# Mutating an antibody Fv against a Hirschia protein

The target is a protein from Hirschia annotated as secreted protein-like, and the sequence used may be a single domain of it.

Target sequence: MRYSFKAIQRSLVFSTLAAASIFITANAQQLSADQSLTIKRDLAGVLGEVHYIRTLCNGSKDQYWRNFMSDFLKHEAISQQRKSLFTAAFNRGYKFQSQRLSRCDSKVAILEVTLASKGRRMAESIAAQYMN

The binder is a 220-residue antibody Fv with heavy and light chains.

Starting sequences: VH: DVQLQESGPSLVKPSQTLSLTCSVTGDSVSFDFWSWIRKFPGNRLEYMGYVHIEGVTSYNPSLKSRISITRDTSKNQYYLDLNSVTTEDTATYYCANGWLEYWGQGTLVTVSA VL: DIVLTQSPATLSVTPGNSVSLSCRASQSVGSNLHWYQQKSHESPRLLIKAASTLESGIPSRFSGSGSGTDFTLSINSVETEDFGMYFCQQDSTLPDTFGGGTKLEIK

Folding the sequences together gives this model.
Amino acid sequence: MRYSFKAIQRSLVFSTLAAASIFITANAQQLSADQSLTIKRDLAGVLGEVHYIRTLCNGSKDQYWRNFMSDFLKHEAISQQRKSLFTAAFNRGYKFQSQRLSRCDSKVAILEVTLASKGRRMAESIAAQYMN
Amino acid sequence: DVQLQESGPSLVKPSQTLSLTCSVTGDSVSFDFWSWIRKFPGNRLEYMGYVHIEGVTSYNPSLKSRISITRDTSKNQYYLDLNSVTTEDTATYYCANGWLEYWGQGTLVTVSA
Amino acid sequence: DIVLTQSPATLSVTPGNSVSLSCRASQSVGSNLHWYQQKSHESPRLLIKAASTLESGIPSRFSGSGSGTDFTLSINSVETEDFGMYFCQQDSTLPDTFGGGTKLEIK
Repeated sequence: MRYSFKAIQRSLVFSTLAAASIFITANAQQLSADQSLTIKRDLAGVLGEVHYIRTLCNGSKDQYWRNFMSDFLKHEAISQQRKSLFTAAFNRGYKFQSQRLSRCDSKVAILEVTLASKGRRMAESIAAQYMN
Repeated sequence: DVQLQESGPSLVKPSQTLSLTCSVTGDSVSFDFWSWIRKFPGNRLEYMGYVHIEGVTSYNPSLKSRISITRDTSKNQYYLDLNSVTTEDTATYYCANGWLEYWGQGTLVTVSA
Repeated sequence: DIVLTQSPATLSVTPGNSVSLSCRASQSVGSNLHWYQQKSHESPRLLIKAASTLESGIPSRFSGSGSGTDFTLSINSVETEDFGMYFCQQDSTLPDTFGGGTKLEIK
């Protein structure tokens, strides 16, 4: 079974984050700085998790989620401190799944889809603070 | 070591809901996928479904309208609810992890009037 | 659903002899085929995972082979504790399915 979540996730996050770099606004529903940073760090962690799963199921040449993470860092890691924070979260997510998942089966494939949806919701929450 | 143990009623009347609990003790192997399996008279095994600690479920289509698998990670327990049972649901019920490496002892549930 | 067909249904053997059990899948499961033993009044016990990987604590007289649709469990020099039911199981495609079993019994 092929999985096909990548186009929706990539388009939503990249498009939204690039646009947001031009326009930063406060609104009544704006996340606090700590809440926003926490969601971004958690998204980086989810990207690490789905990256492990993707390589487990499709082989180490499948770099889709790591490439997504690279673009995420480009747009959201505006300092070395943030870059380090998000990279550490990605690596922890990868390691977390690598310690638990040793082979690909149907349950693991569904887990990738579910985690990608969780990541998409986080990305939408991040994008909302730029789109208002 | 990981240990799993089923608990719940051994006798259920037709049309009622069969509810079982799996209690898990031991190390971190128990943190990902949690499965229910049953064995009918005549040695036929049926995979019923699973729940993942993140809440993902998947159910055997033969049961999908009747089955619910839930978990309480704070108690290290997960649960099977099977609605509207008939005598054909008489089986030994097992809990197991997602790769079916660790199994509970099994509990015989009889459905009869 | 993927149907797993085990043969023979019953296999009678004198302890000390070697046997092979067959599991055939209705479509490819890759290497996602696993073997279990179940003795009377016990829970299933994982023997072989992923077609050929011996589970920790299982005697080396057990081995598995195959991929795709045709799989074999081999027991070299059957011992008296080996009698019981043997099941194959696939988890390549939901729902997971089990074979009908092979009963290994004393001749």

The site centres on a target loop, L101 to D105, and its flanking helices, which carry F96 and R100 on one side and K107, L111, T114 and K118 on the other. Numbering is sequential along each chain rather than following an antibody scheme. Every structure here, and every gain, loss or tie, is computed rather than measured. Each trial is compared with the parent sequence, the best design up to that point.

## Trial 1

Light D96→E lengthens an acidic CDR-L3 side chain that grazes target S106 and K107. The modelled interface deteriorates, and the variant cannot be placed reliably on the target. Since the charge is unchanged, the extra length may be the problem.

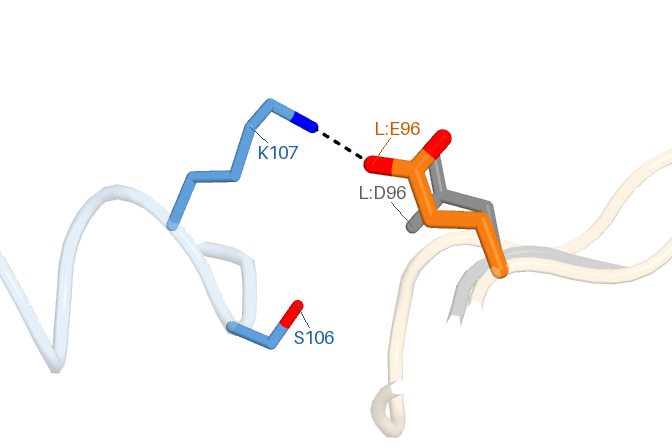
Light D96→E near target S106 and K107, with the old side chain gray, the new one orange and target residues blue. These views use one predicted model apiece and draw its polar contacts as dashes; the text counts only contacts that most of the models share.

## Trial 2

Heavy F31→L in CDR-H1 is paired with light H34→K in CDR-L1. The phenylalanine brushes target R100, while the histidine packs against target R103. The pair underperforms badly in silico, leaving the binding mode uncertain. Lysine could repel target R103, but the two mutations cannot be judged separately.

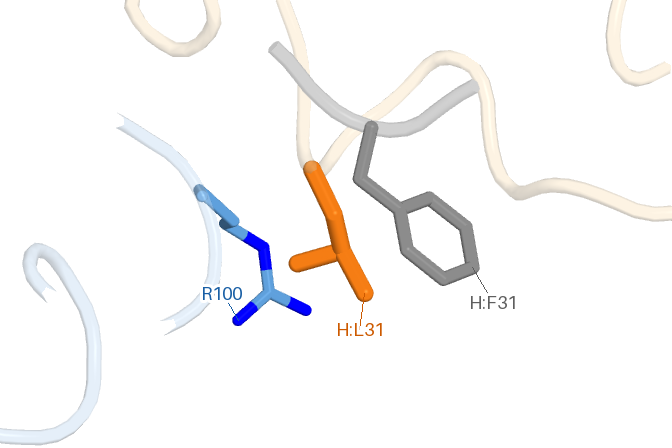
Heavy F31→L near target R100, with the variant laid onto the earlier design's pose.

## Trial 3

Heavy E54→Q neutralizes a CDR-H2 residue in slight contact with target L115 and K118. Alongside it, light D91→W replaces a CDR-L3 aspartate that forms a salt bridge with target R103, packs against the like-charged D105 and hydrogen-bonds to S106 through backbone atoms.

The combination is predicted to be very harmful, and no dependable complex emerges. Trading the salt bridge for a bulky ring is a plausible cause, though heavy Q54 may contribute.

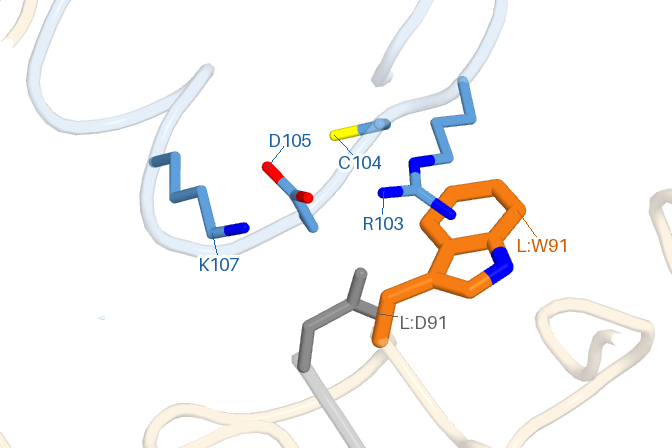
Light D91→W among target R103, C104, D105 and K107.

## Trial 4

Light A50→Y puts a large ring in CDR-L2, where alanine just reaches target R103. The variant is far inferior by the score and has no well-defined placement. There may be too little room beside the target loop for tyrosine.

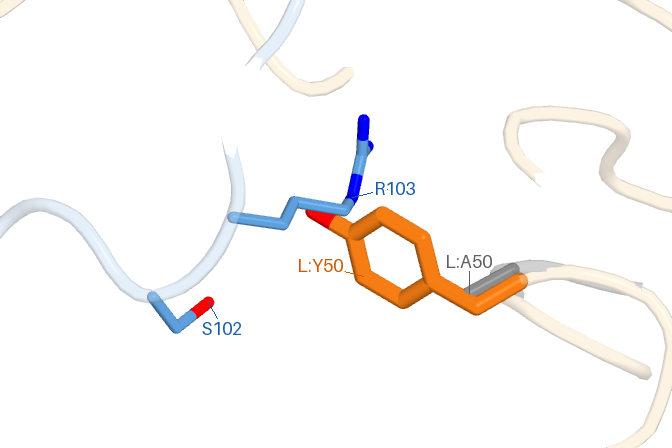
Light A50→Y beside target S102 and R103, with the variant laid onto the earlier design's pose.

## Trial 5

Heavy H52→V changes a CDR-H2 residue resting on target L111. Heavy W99→E changes a CDR-H3 residue that packs against target L101 and R103 and hydrogen-bonds to D105.

The modelled interface deteriorates sharply, and the docking becomes unreliable. Glutamate gives up the ring's packing and could bring negative charge near target D105, although the valine's share of the loss is unknown.

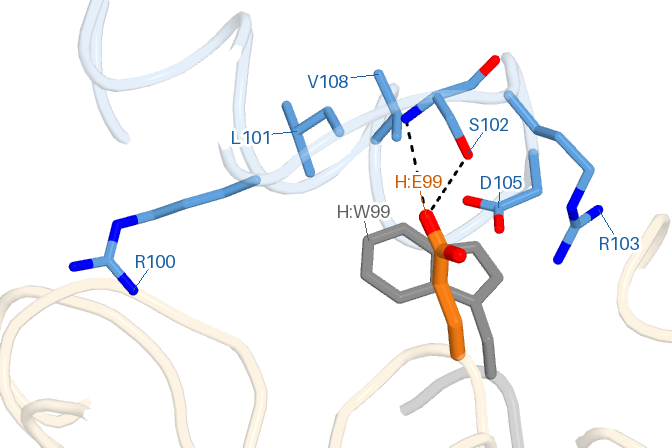
Heavy W99→E with target R100, L101, S102, R103, D105 and V108.

## Trial 6

Heavy E54→H and heavy V56→L both alter CDR-H2, where the glutamate skims target L115 and K118 and the valine packs against T114. Together they are predicted to be harmless but no real help, so the parent sequence stays.

Heavy H54 hydrogen-bonds to target E49 and packs against L115, while heavy L56 lies against target I110 and L111. These contacts seem to be an even exchange for the old ones.

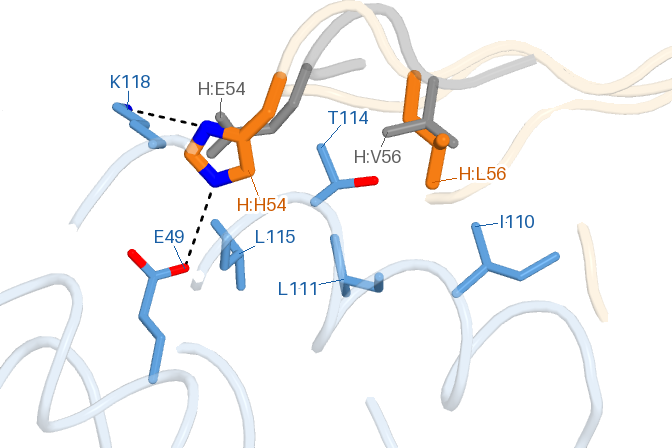
Heavy E54→H and V56→L with target E49, I110, L111, T114, L115 and K118.

## Trial 7

Heavy Y50→H shrinks a CDR-H2 ring that packs against target K107, and heavy E54→Y replaces the glutamate at the fringe of target L115 and K118. This variant underperforms by a wide margin in silico, with no trustworthy arrangement on the target. Poorer packing against the lysine or crowding at heavy 54 could each be responsible.

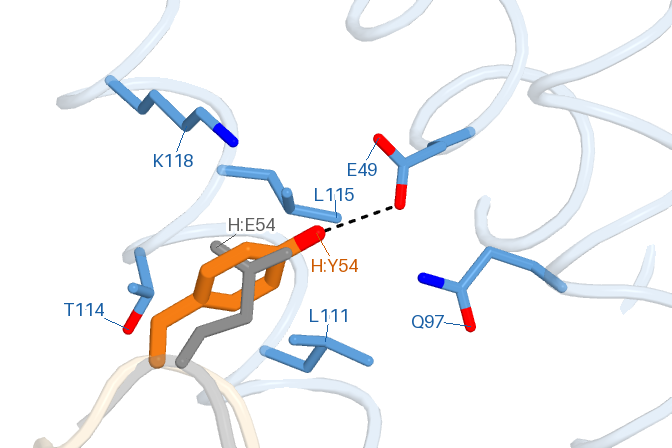
Heavy E54→Y with target E49, Q97, L111, T114, L115 and K118.

## Trial 8

Light S92→R replaces a small CDR-L3 residue in marginal contact with target S106. The mutation is predicted to be strongly harmful, and the complex is left unresolved. That faint contact does not explain the loss, though added bulk or positive charge next to light D91 might.

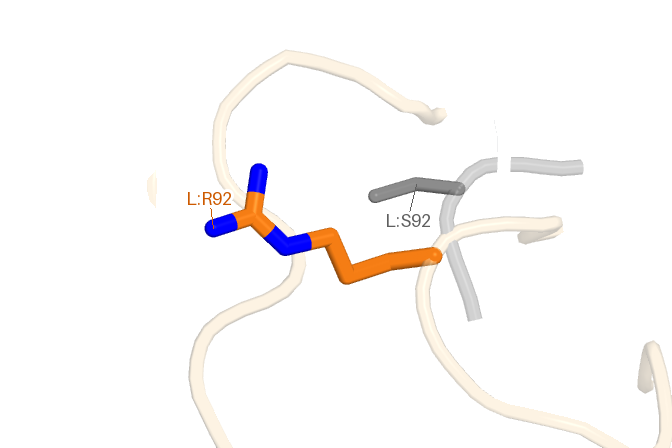
Light S92→R, with no target residue close enough to be drawn.

## Trial 9

Heavy G98→L adds a side chain in CDR-H3, where glycine's backbone hydrogen-bonds to target K107. The modelled interface improves, and this variant becomes the parent sequence.

Leucine packs against target K107 in place of the hydrogen bond, probably suiting the hydrocarbon stem of the lysine. Heavy F31 also gains packing against target F96 and R100, plus a backbone hydrogen bond to R100. These gains apparently outweigh the loss of light N32's hydrogen bond to the target C104 backbone and light L94's packing against target S106.

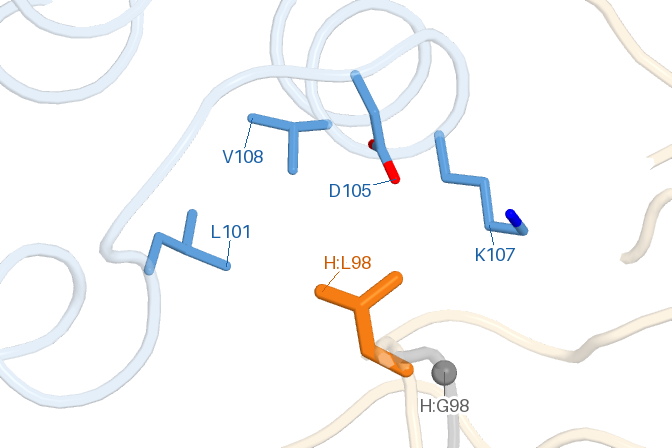
Heavy G98→L among target L101, D105, K107 and V108.

## Trial 10

Heavy V56→K replaces a valine that now only grazes target T114. By the score, the result is far inferior, and its position on the target is uncertain. Leucine was tolerated here in trial 6, so this partly hydrophobic stretch of helix may reject positive charge more than added size.

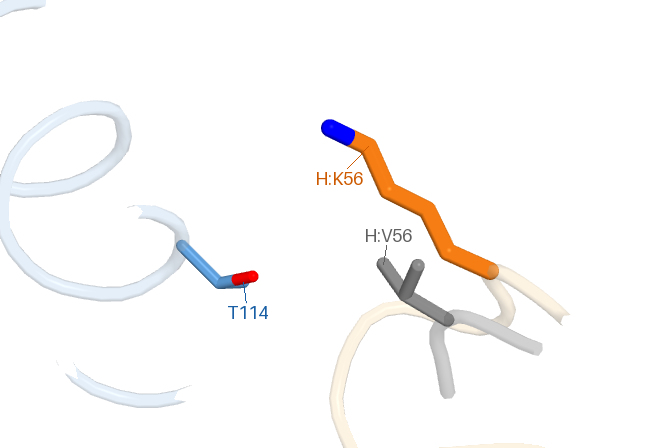
Heavy V56→K beside target T114.

## Trial 11

Heavy W99→Y exchanges one aromatic residue for another. In the parent sequence, tryptophan packs along target L101, S102 and R103 and hydrogen-bonds to D105. Tyrosine outperforms it in silico and is carried forward.

The new ring still packs against target L101 and R103, but its hydrogen bonds go to the backbone of S102 and R103. Light H34 picks up packing against target R103, while heavy Y47 loses it against target K107. Tyrosine likely suits this loop by combining a packing surface with a hydroxyl, whereas the glutamate of trial 5 had no ring.

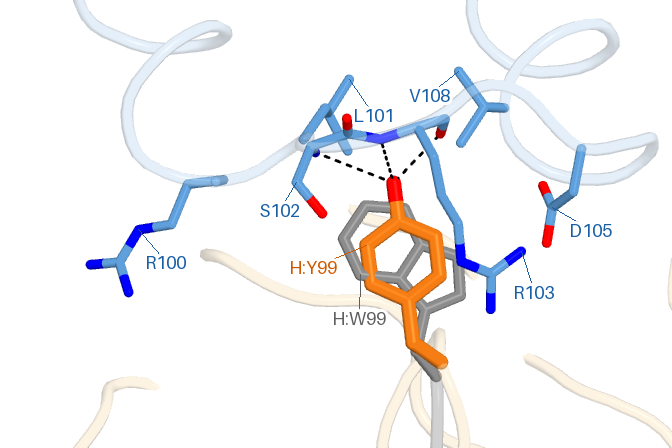
Heavy W99→Y with target R100, L101, S102, R103, D105 and V108.

## Trial 12

Heavy H52→D replaces a histidine that now packs against target L111 and T114 and hydrogen-bonds to T114. The mutation is predicted to be helpful and joins the parent sequence.

Aspartate makes only slight contact with those two residues, so direct contacts do not explain the gain. Its negative charge may complement the lysines on this target helix.

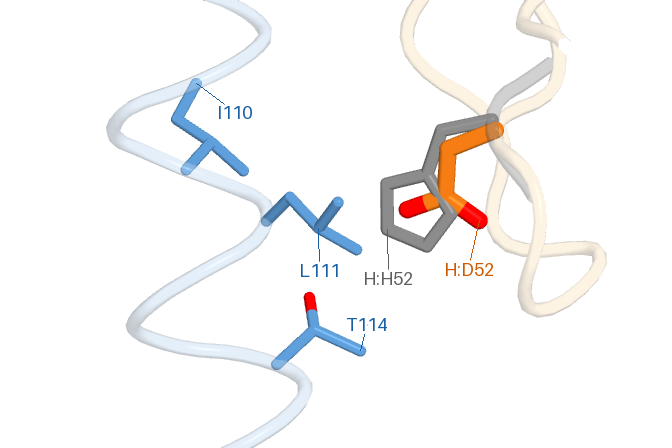
Heavy H52→D near target I110, L111 and T114.

## Trial 13

Heavy F33→W enlarges a CDR-H1 ring packed against target K107 and L111. Heavy E54→K reverses the charge of a residue that now packs against target T114 and L115 and forms a salt bridge with K118. The modelled interface deteriorates, and neither mutation is kept.

Tryptophan retains the old contacts and adds target L101, lysine forms a salt bridge with target E49, and light L94 reaches target K107. However, the original contacts of heavy 54 disappear, heavy F31 loses target F96, and heavy I53 loses target L111. The new contacts probably fail to repay these losses, but neither mutation can be singled out.

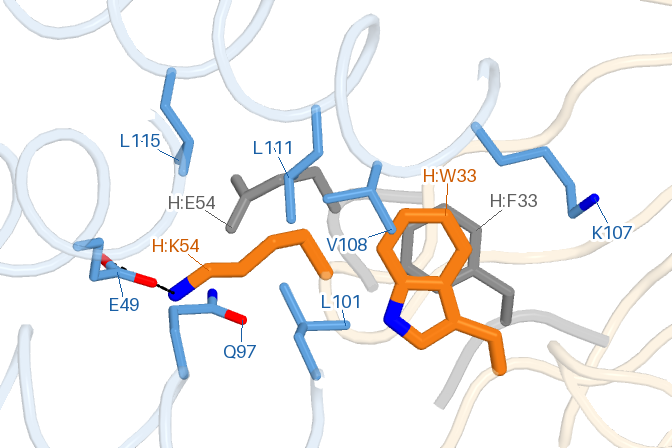
Heavy F33→W and E54→K with target E49, Q97, L101, K107, V108, L111 and L115.

## Trial 14

Light D91→K reverses the charge of the aspartate that pairs with target R103, lies against D105 and hydrogen-bonds to S106. The variant underperforms severely in silico, without a credible binding geometry. Lysine would turn attraction to target R103 into repulsion. Together with trial 3, this suggests the salt bridge matters more than the aspartate's proximity to the acidic target D105.

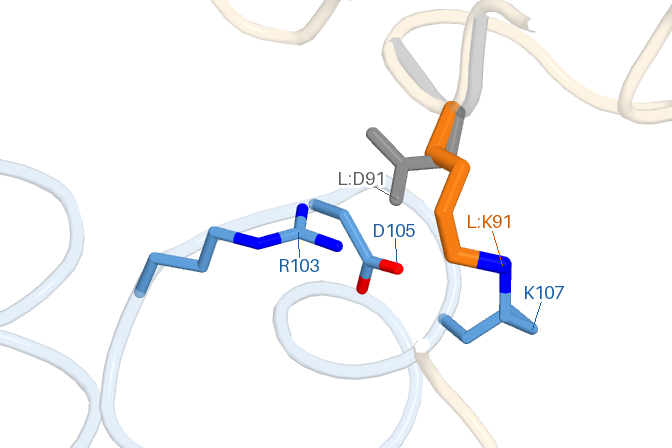
Light D91→K with target R103, D105 and K107, with the variant laid onto the earlier design's pose.

## Trial 15

Heavy D32→R in CDR-H1 is combined with light S28→E in CDR-L1. Neither original residue touches the target consistently. The pair is superior by the score, and both mutations are kept.

Light E28 still makes no steady contact, heavy R32 sits near the like-charged target R100, and heavy F31 stops packing against R100. The contacts offer no explanation, and neither mutation can take the credit alone.

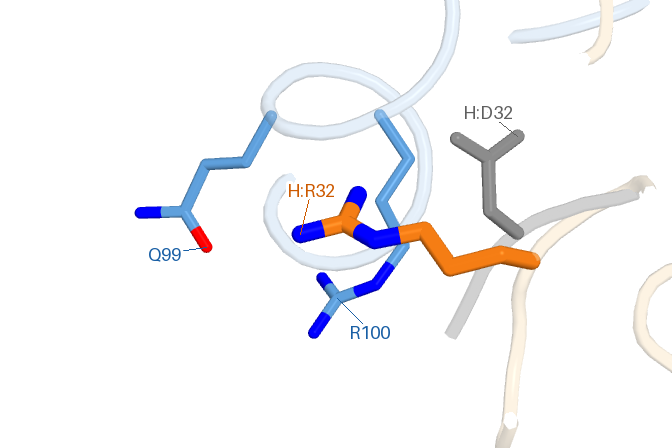
Heavy D32→R near target Q99 and R100.

## The final design

The best design carries heavy D32→R, H52→D, G98→L and W99→Y, plus light S28→E. It far outperforms the starting design in silico, and its interface is predicted with confidence.

Final sequences: VH: DVQLQESGPSLVKPSQTLSLTCSVTGDSVSFRFWSWIRKFPGNRLEYMGYVDIEGVTSYNPSLKSRISITRDTSKNQYYLDLNSVTTEDTATYYCANLYLEYWGQGTLVTVSA VL: DIVLTQSPATLSVTPGNSVSLSCRASQEVGSNLHWYQQKSHESPRLLIKAASTLESGIPSRFSGSGSGTDFTLSINSVETEDFGMYFCQQDSTLPDTFGGGTKLEIK

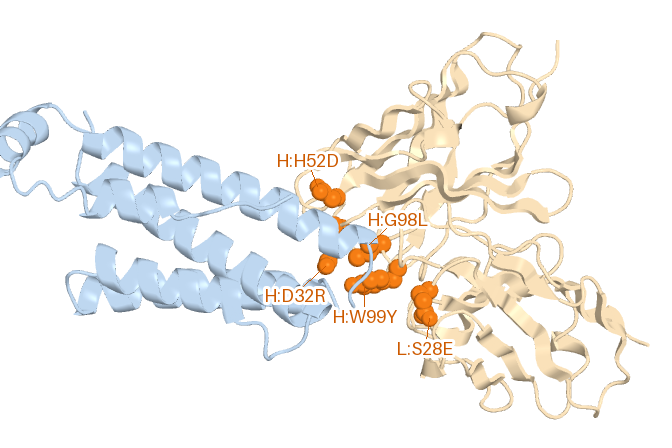
The whole final complex, with the target pale blue, the binder pale orange and side chains that differ from the start as orange spheres.

## What this target wants

Around target R103, the predictions favor a short acid at light 91 for the salt bridge and a tyrosine at heavy 99 that packs and hydrogen-bonds to the loop backbone. Light H34 adds a hydrogen bond to the same arginine.

At target K107, they favor hydrophobic or aromatic packing from heavy L98, F33 and Y50, with aspartate at light 96 forming a salt bridge. Further hydrophobic contacts join heavy F33 and I53 to target L111, heavy F31 to target F96, and light L94 to target I110. Heavy E54 pairs with target K118, although histidine was tolerated there alongside heavy L56. Aspartate is preferred to histidine at heavy 52, for reasons the contacts leave open.

The predictions argue against lysine at light 91 or heavy 56, arginine at light 92, tyrosine at light 50 and the longer glutamate at light 96. On this basic surface, added positive charge or bulk close to the interface is usually costly in the models, and extra contacts do not by themselves make a better design.